# Mutating a minibinder against an ATP-binding cassette domain

The target is an ATP-binding cassette domain-containing protein from Actinomycetes.

Target sequence: MNVAPTAALWVDGIAAGYRGVPVLRGVSFEVAPGRVLGLVGPNGAGKSTLLDVVCGTLRPTAGRVWLFGRDITRLPVHRRARLGLGRTFQRLEPFTSLNIADNLLVAAEFGTRGTPPERLGRFRPRGPDVEAAPAGAGGETPAAVAHRLLRRFALVDFAGQPLSAVPTGVARLVEIARAMAAGARVLLLDEPSSGMSETQVLEFAATVRALRADGLSLVLVEHDPGLVAAVCDEVFELAVAADRVPG

Starting minibinder: MAQAKMYAAEIFPGMGVVKDSALEYYEKNGNEEGKEFIKEAEELIEEGGKLEDKVEELDDSDDEEAIEKLLKKQAKNIERMAKVRLKIRRAN

Backbone model:
């Protein structure tokens, strides 16, 4: 029984736009831990703009964003990522020459063991003053994380293949798995079912439900009403903003 | 533009991992391969820092061509870090 759950993600009164043209006006919603929020609305309503504000690539003109109770509104993208915020991007694949297993292994290692360097022009020995690993109390090794995610996403048979050699649907699952390997606890997905067959959508829906059961919180931008109905715990409809504000 | 900033989030942790693993390998093995890993790590870290500085300079820019060029350089830098780390892992 949840008496007073804390939001995994809280978007509060967000206003934002580009070059003086408002796109978002007073947008508010919450995502509870381990829940899936469907973000729906017509093209041009600002769904991608909202994801940009949440991940930190667009500064809002008003309002705040909280991640697990921490105000992240002014944090740079890499600090939000270290706090567990992830977003998949499918147009650039920086690891296309690595096989899928290596993609996940490196993501787990970089995301769970990395130390932000203040000065990297000198090497210094590691001391015992290094604090606990961020991956949690269990301390799963990066190899164990990668193996678990290969199994979770049914990617074991693809593990030795380069990302460039697999079908688009598989590559999309790898990008999600990679974000999870890197430590995402809240994941932003922009139309992940685009281009999938009906069978693939059903399999993807089952995957999303399993991730939810594991405690992952998701924001899902989707057009497919069947997928939204199958996986989303709540739906937020983003309306087109009123006419632009005169200068 | 969003993608450039997300790559920056991967660069900082990767720098630490590559640096630490190169140092650990050299401390354990003391060979020329270990020296090369350290040299590669230093080069990638310096390049990554310069790329991050340039991303910050272009944050308010409308120069889409300059941004795309930086995205490609960041992607390459991150991939080279990953390759160095995998080499070290396999050498152990």
């Amino acid at each position: 029984m949840n008496v007073a759950p804390t939001a995994a993600l809280w978007v509060d009164g967000i206003a934002a736009g580009y070059r003086g043209v408002p796109v978002l006006r007073g947008v508010s919603f919450e995502v509870a831990p381990g829940r899936v929020l469907g973000l729906v609305g017509p093209n041009g309503a600002g769904k991608s703009t909202l994801l940009d504000v949440v991940c930190g690539t667009l500064r809002p003109t008003a309002g705040r964003v909280w991640l697990f109770g921490r105000d992240i509104t002014r944090l740079p993208v890499h600090r939000r990522a270290r706090l567990g915020l992830g977003r998949t991007f499918q147009r650039l694949e920086p690891f296309t020459s690595l096989n899928i297993a290596d993609n996940l292994l490196v993501a787990a290692e970089f995301g769970t063991r990395g130390t932000p360097p203040e000065r990297l022009g000198r090497f210094r020995p590691r001391g015992p003053d290094v604090e606990a690993a961020p991956a949690g109390a269990g301390g799963e090794t990066p190899a164990a994380v990668a193996h678990r995610l290969l199994r979770r996403f049914a990617l074991v048979d693809f593990a030795g293949q380069p990302l460039s050699a697999v079908p688009t649907g598989v590559a999309r699952l790898v990008e999600i798995a990679r974000a999870m390997a890197a430590g995402a606890r809240v994941l932003l997905l922009d139309e992940p079912s685009s281009g999938m067959s009906e069978t693939q959508v059903l399999e993807f829906a089952a995957t999303v439900r399993a991730l939810r059961a594991d405690g992952l919180s998701l924001v899902l931008v989707e057009h497919d009403p069947g997928l939204v109905a199958a996986v989303c715990d709540e739906v937020f409809e983003l309306a087109v903003a009123a006419d632009r504000v005169p200068g | 533009m969003a993608q450039a900033k997300m790559y920056a989030a991967e660069i900082f942790p990767g720098m630490g991992v590559v640096k630490d693993s190169a140092l650990e390998y050299y401390e354990k093995n003391g060979n020329e391969e270990g020296k090369e890993f350290i040299k590669e790590a230093e080069e990638l870290i310096e390049e990554g820092g310069k790329l991050e500085d340039k991303v910050e300079e272009l944050d308010d820019s409308d120069d889409e061509e300059a941004i795309e060029k930086l995205l490609k350089k960041q992607a390459k830098n991150i991939e080279r870090m990953a390759k160095v780390r995998l080499k070290i892992r396999r050498a152990n």

All structures and binding effects described here are predicted by computer, not measured in a laboratory.

## The binder's first and second helices

What happens when alanine 2 goes to leucine and glycine 14 to lysine?

The candidate underperforms the starting design in silico and is dropped. Position 2 trades the target's Thr57 for Phe89, while Lys14 reaches the target's Phe110 and hydrogen-bonds to the Arg113 backbone. However, the binder shifts, Met6 leaves the target's Val77 and Phe89, and Glu10 loses its salt bridge to target Arg178. These losses may outweigh the gains.

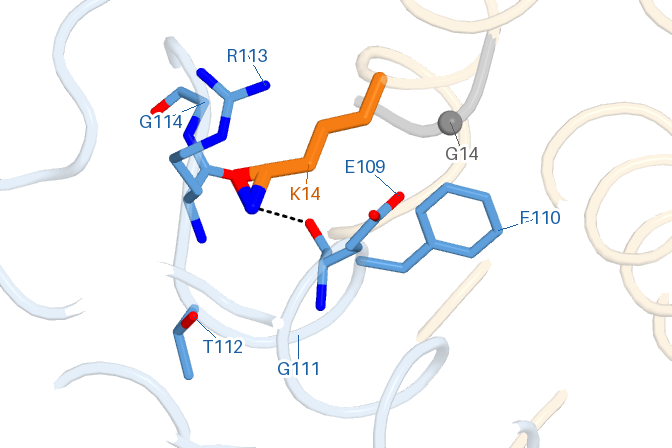
Glycine 14 to lysine near target Phe110 and Arg113, with the old binder overlaid on the new pose, the old residue gray, the new one orange and the target blue. Only one of the repeated predictions is pictured each time, with dashes for its possible hydrogen bonds; the text goes by what most predictions agree on, which may be fewer bonds.

How does changing proline 13 to asparagine and lysine 19 to arginine compare?

The pair is expected to help and becomes the baseline. Position 13 only skims the target before and after. Lys19 merely grazed the target's Arg119, whereas Arg19 rests against its Phe123 as the pose shifts. Arginine's flat tip suits an aromatic ring, and removing proline may steady the first helix, but neither effect is isolated.

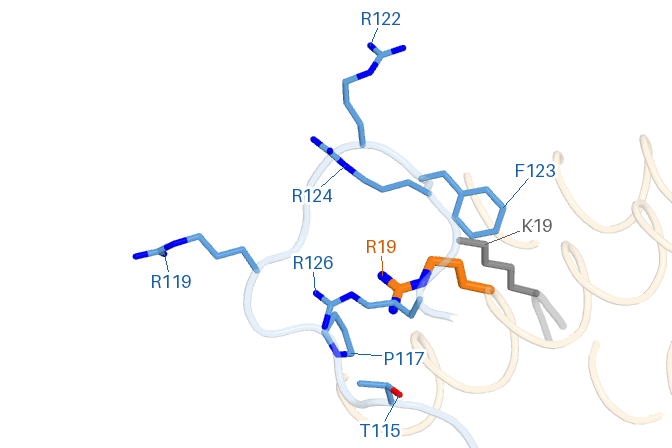
Lysine 19 to arginine, with target Thr115, Arg119, Phe123 and Arg126.

Does leucine 23 to glutamate make a difference?

It is expected to change little, so the baseline stays. Neither side chain keeps a lasting contact with the target, which probably explains why this first-helix position tolerates a charge.

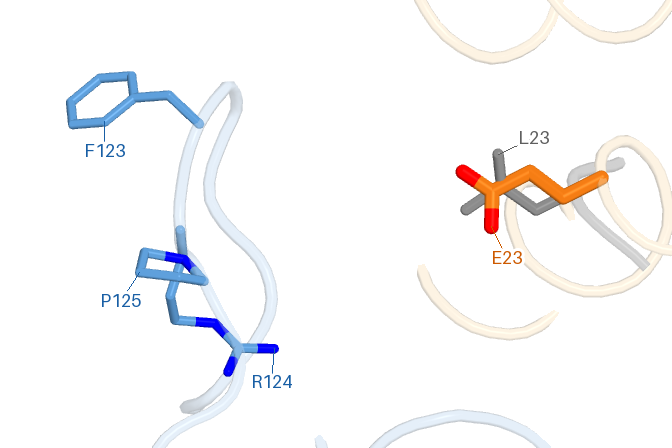
Leucine 23 to glutamate, with target Phe123, Arg124 and Pro125.

What about glutamate 52 to methionine, in the second helix?

This candidate ties with the baseline in silico and is not kept. Methionine finds no stable partner on the target, just as glutamate had none. Elsewhere, the binder's Val18 leaves target Phe110 at no apparent cost.

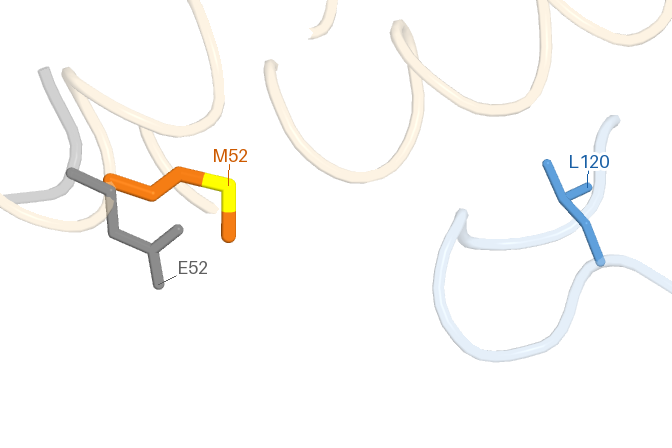
Glutamate 52 to methionine, with target Leu120.

## The third helix and its surroundings

What comes of isoleucine 78 to leucine?

The mutation outperforms the baseline in silico and is carried forward. Ile78 lay against the target's Phe95, and Leu78 covers both Phe95 and Pro94. Leucine branches farther from the backbone, which may fit this nonpolar patch better and generally suits a helix. The binder's Gln3 also gains a hydrogen bond to the target's Leu92 backbone, and Glu52 meets target Leu120.

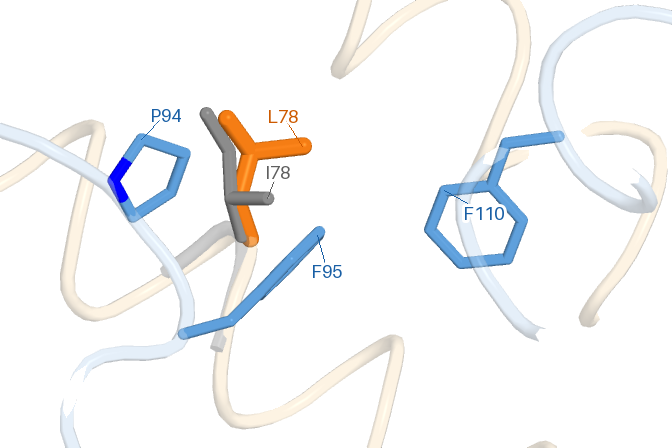
Isoleucine 78 to leucine, with target Pro94, Phe95 and Phe110.

How does the binder fare with glutamate 68 to aspartate and leucine 86 to alanine?

Together they are expected to hurt badly, and both are discarded. Asp68 keeps the salt bridge to the target's Arg91 but sits close to its similarly charged Glu93. Leu86 nestled among the target's Leu98, Asp102 and Val106, none of which alanine reaches. The binder's Gln3 and Tyr7 also lose their hydrogen bonds to the target's Leu92 backbone. Lost packing at 86 is a plausible cause, though charge repulsion may contribute.

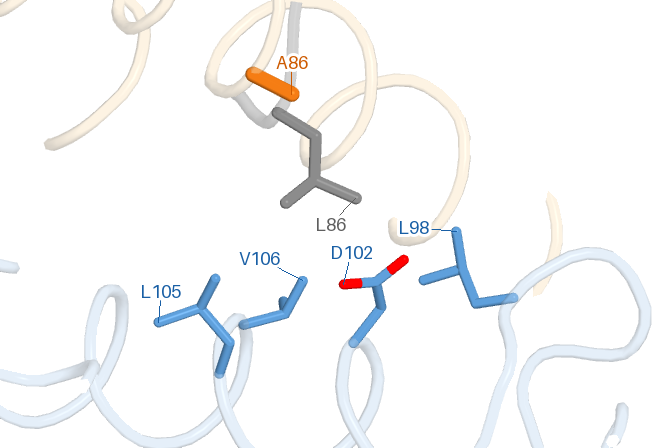
Leucine 86 to alanine, with target Leu98, Asp102, Leu105 and Val106.

What is the effect of glycine 49 to glutamine with aspartate 62 to glutamate?

Little net effect is predicted, and the baseline stands. Gly49, in the second helix, only brushed the target's Leu120 and Gly121, while Gln49 lies against its Arg122 and hydrogen-bonds to the Phe123 backbone. Loop position 62 gives up a faint contact with the target's Arg19, and the binder's Met15 leaves target Leu120. The new contacts may be too peripheral to matter.

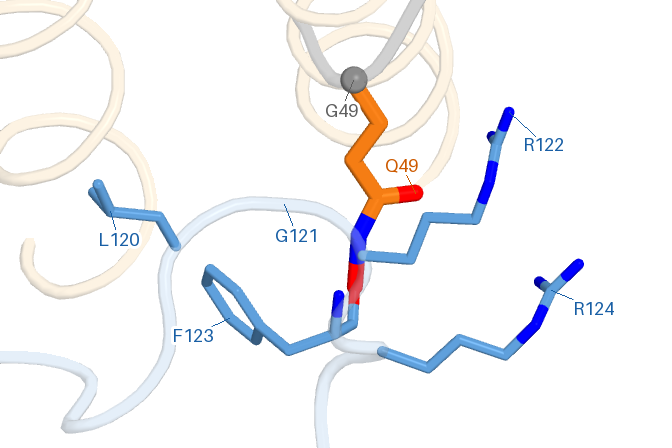
Glycine 49 to glutamine, with the target stretch from Leu120 to Arg124.

And tyrosine 7 to phenylalanine with leucine 71 to phenylalanine?

The candidate performs about like the baseline in silico and is set aside. Without a hydroxyl, Phe7 cannot hydrogen-bond to the target's Leu92 backbone, but its ring stays against Pro94. Phe71, like the leucine before it, only grazes the target's Arg91 and Leu92. The hydroxyl seems dispensable, although gains elsewhere, such as the binder's Leu78 meeting target Phe110, could mask a cost.

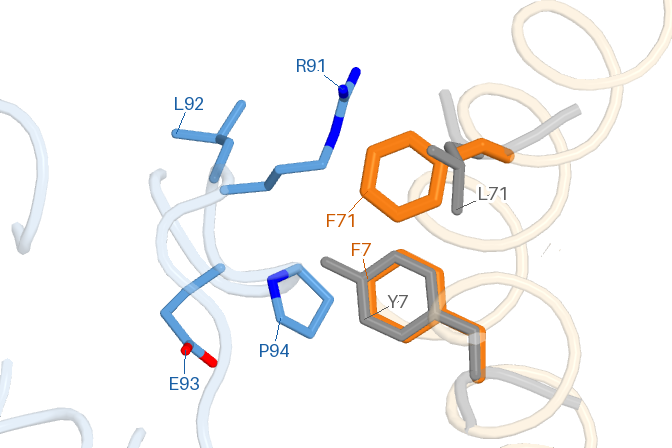
Tyrosine 7 and leucine 71 to phenylalanine, with target Arg91, Leu92, Glu93 and Pro94.

## Around the target's Val106, Phe110 and Leu92

Where do valine 17 to aspartate and glutamate 42 to glycine leave the design?

It underperforms in silico by a wide margin, so neither is kept. Val17 sat against the target's Glu109, Phe110 and Arg113, whereas Asp17 makes only glancing contacts. Gly42 loses the contact glutamate made with target Phe123, and as the pose shifts, the binder's Arg19 and Ile45 leave that ring too. A carboxylate probably fits poorly beside an aromatic ring and another acid, and glycine may loosen the second helix.

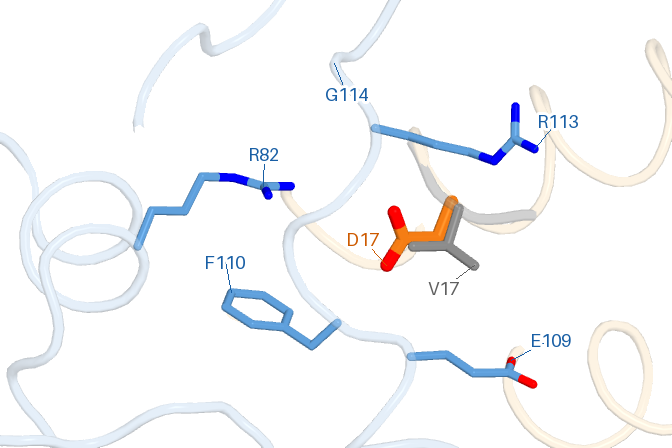
Valine 17 to aspartate, with target Arg82, Glu109, Phe110 and Arg113.

What follows from arginine 19 to glutamate and alanine 82 to valine?

A large drop in predicted binding follows, and the baseline is retained. The binder's Arg19 hydrogen-bonded to the target's Thr115 backbone and leaned on Phe123. Glu19 keeps little of this, though it removes a like-charge pairing with target Arg126. Val82 adds the target's Leu98 to alanine's partners, Phe95 and Val106, but its bulk may crowd a snug site. Either mutation could be responsible.

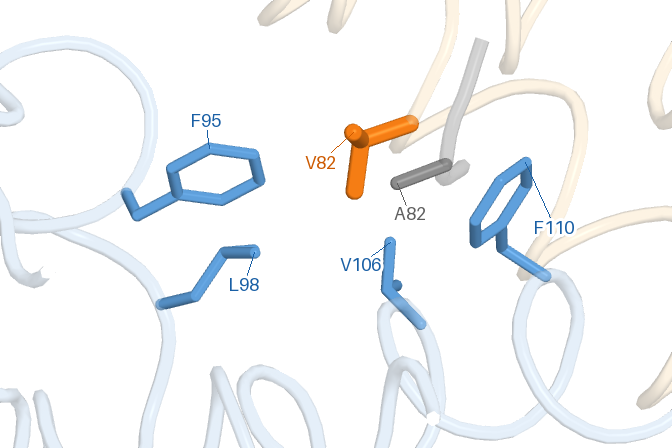
Alanine 82 to valine, with target Phe95, Leu98, Val106 and Phe110.

Does lysine 72 to valine matter?

It is expected neither to help nor to hurt, and is not adopted. Lysine's long chain touched the target's Leu92, and the shorter valine falls away from it. That contact may be worth little, or a new one between the binder's Asp20 and target Arg126 may compensate.

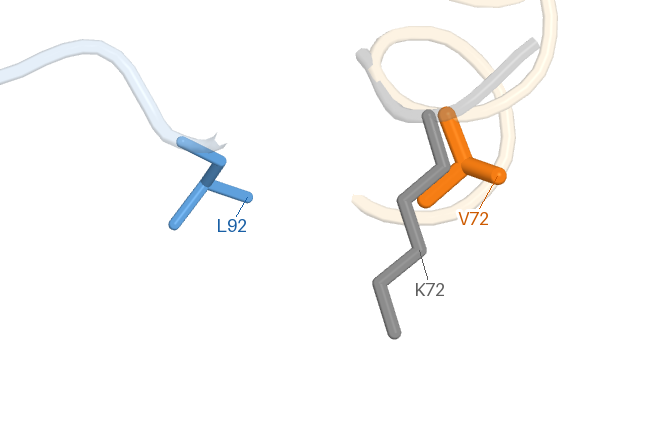
Lysine 72 to valine, with target Leu92.

How do glutamate 10 to leucine and alanine 75 to valine perform?

They outperform the baseline in silico, and both are carried forward. Position 10 exchanges a salt bridge with the target's Arg178 for nonpolar contact with Phe110. Ala75 touched the target's Pro94, and Val75 extends to Glu93 as well. The binder's Gln3 also moves its hydrogen bond from the backbone of target Leu92 to that of Arg91. Burying more nonpolar surface may explain the gain, but the credit cannot be divided.

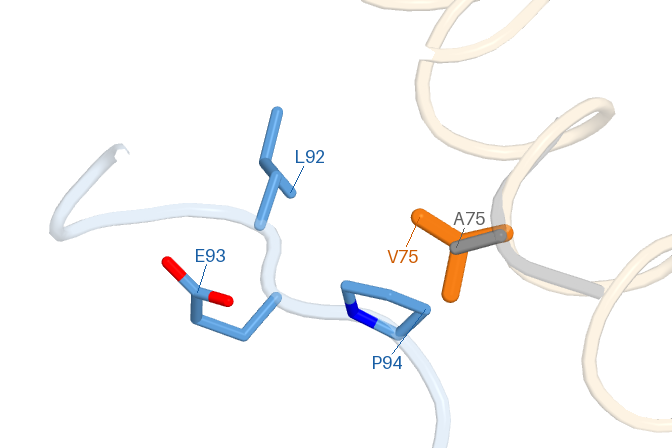
Alanine 75 to valine, with target Leu92, Glu93 and Pro94.

What if leucine 10 then goes to isoleucine?

The result is a draw in silico, so leucine stays. Ile10 only brushes the target's Phe110, where leucine made firm contact. This suggests that a close fit to the ring is not essential at this position.

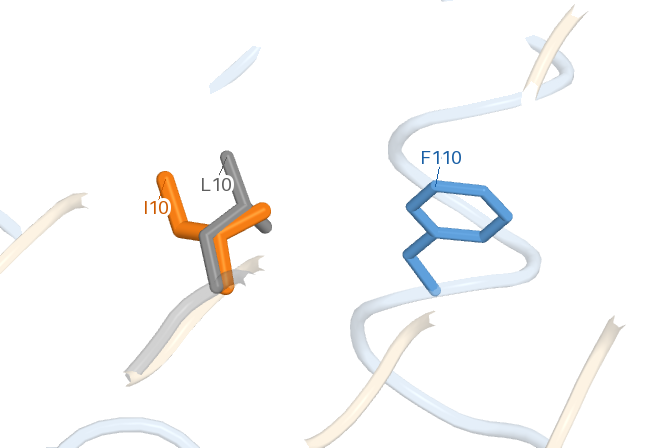
Leucine 10 to isoleucine, with target Phe110.

How does the interface respond to glutamine 3 to serine and alanine 82 to glutamate?

The pair is expected to hurt severely and is rejected. The shorter Ser3 loses glutamine's contact with the target's Phe89 and its hydrogen bond to the Arg91 backbone. Glu82 leaves the target's Phe95 and Val106 and only grazes Leu98. The binder shifts, pulling Lys5 off target Thr57 and Met6 off target Cys55. A larger, charged residue probably cannot occupy alanine's nonpolar niche, although serine may share the blame.

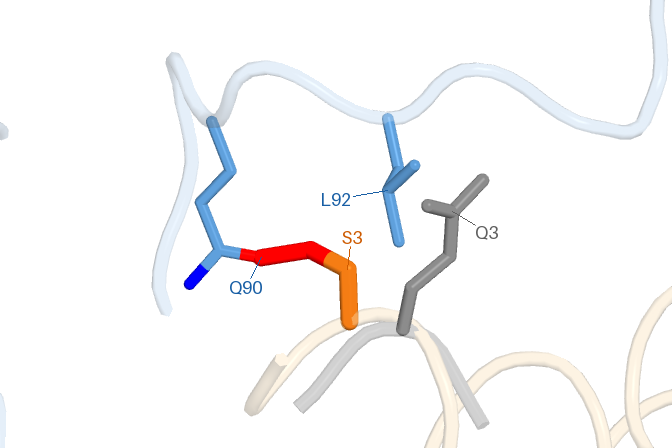
Glutamine 3 to serine beside target Gln90 and Leu92, with the old binder overlaid on the new pose.

## The binder's loop and the start of the third helix

What does aspartate 62 to glutamate do on its own?

The candidate matches the baseline in silico and is not kept. Asp62 has no lasting partner in this baseline, while the longer glutamate forms a salt bridge with the target's Arg19. Such a bridge on a loop may add little because water competes for both charges. The binder's Glu79 also loses its hydrogen bond to the target's Ser97 backbone.

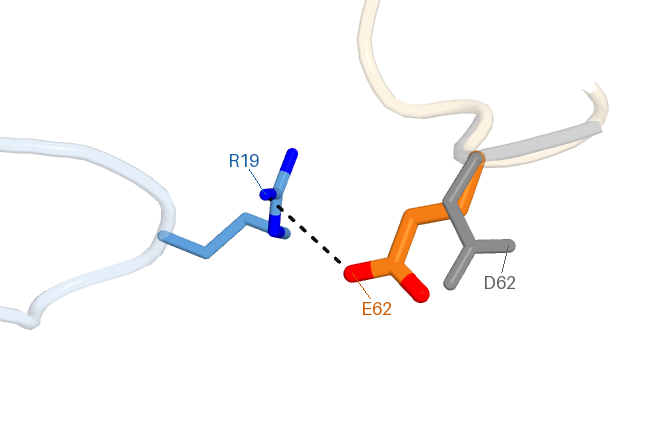
Aspartate 62 to glutamate, with target Arg19.

What about aspartate 60 to threonine with leucine 71 to methionine?

No real change is expected, and the baseline holds. Thr60 only grazes the target's Arg19, to which the backbone of Asp60 hydrogen-bonded. Met71 rests against the target's Leu92 just as leucine did. As with phenylalanine earlier, position 71 seems to accept different nonpolar shapes.

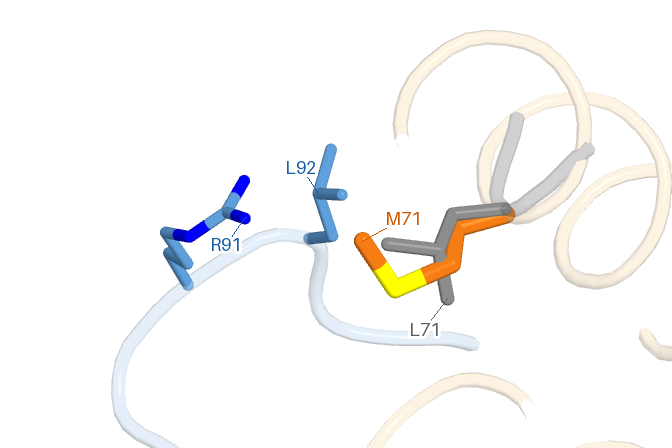
Leucine 71 to methionine, with target Arg91 and Leu92.

## The interface as a whole

The best design carries proline 13 to asparagine, lysine 19 to arginine, isoleucine 78 to leucine, glutamate 10 to leucine and alanine 75 to valine. It far outperforms the starting design in silico, and its interface is predicted with confidence.

Final sequence: MAQAKMYAALIFNGMGVVRDSALEYYEKNGNEEGKEFIKEAEELIEEGGKLEDKVEELDDSDDEEAIEKLLKKQVKNLERMAKVRLKIRRAN

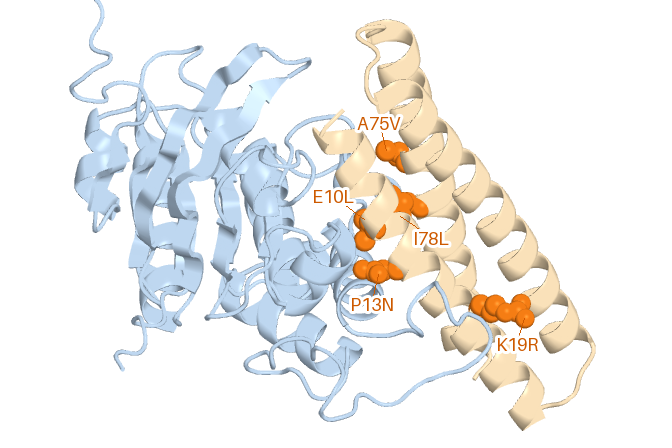
The final complex, with the target pale blue, the binder pale orange and the side chains that differ from the start as orange spheres.

What does this target want from a binder?

The predictions favor nonpolar side chains along the binder's first and third helices. Leu78, over the target's Pro94 and Phe95, is the only gain traced to a single mutation. Evidence from paired mutations supports valine at 75 beside it, a small alanine at 82 against target Phe95 and Val106, and a full-sized leucine at 86 against target Leu98 and Val106. Near the target's Phe110, the predictions favor valine at 17 and leucine or isoleucine at 10.

Among polar residues, the favored designs keep Arg19 and Gln3, the latter bonding to the target's backbone. The binder's Arg85 and Arg89 form salt bridges with target Glu109, though neither is tested by mutation. Changes at binder positions 23, 49, 52, 60, 62, 71 and 72 make little predicted difference.

The predictions argue against acidic residues at binder positions 17, 19 and 82, extra bulk at 82, and shortened side chains at 3, 42 and 86, with the caveat that each comes alongside another mutation.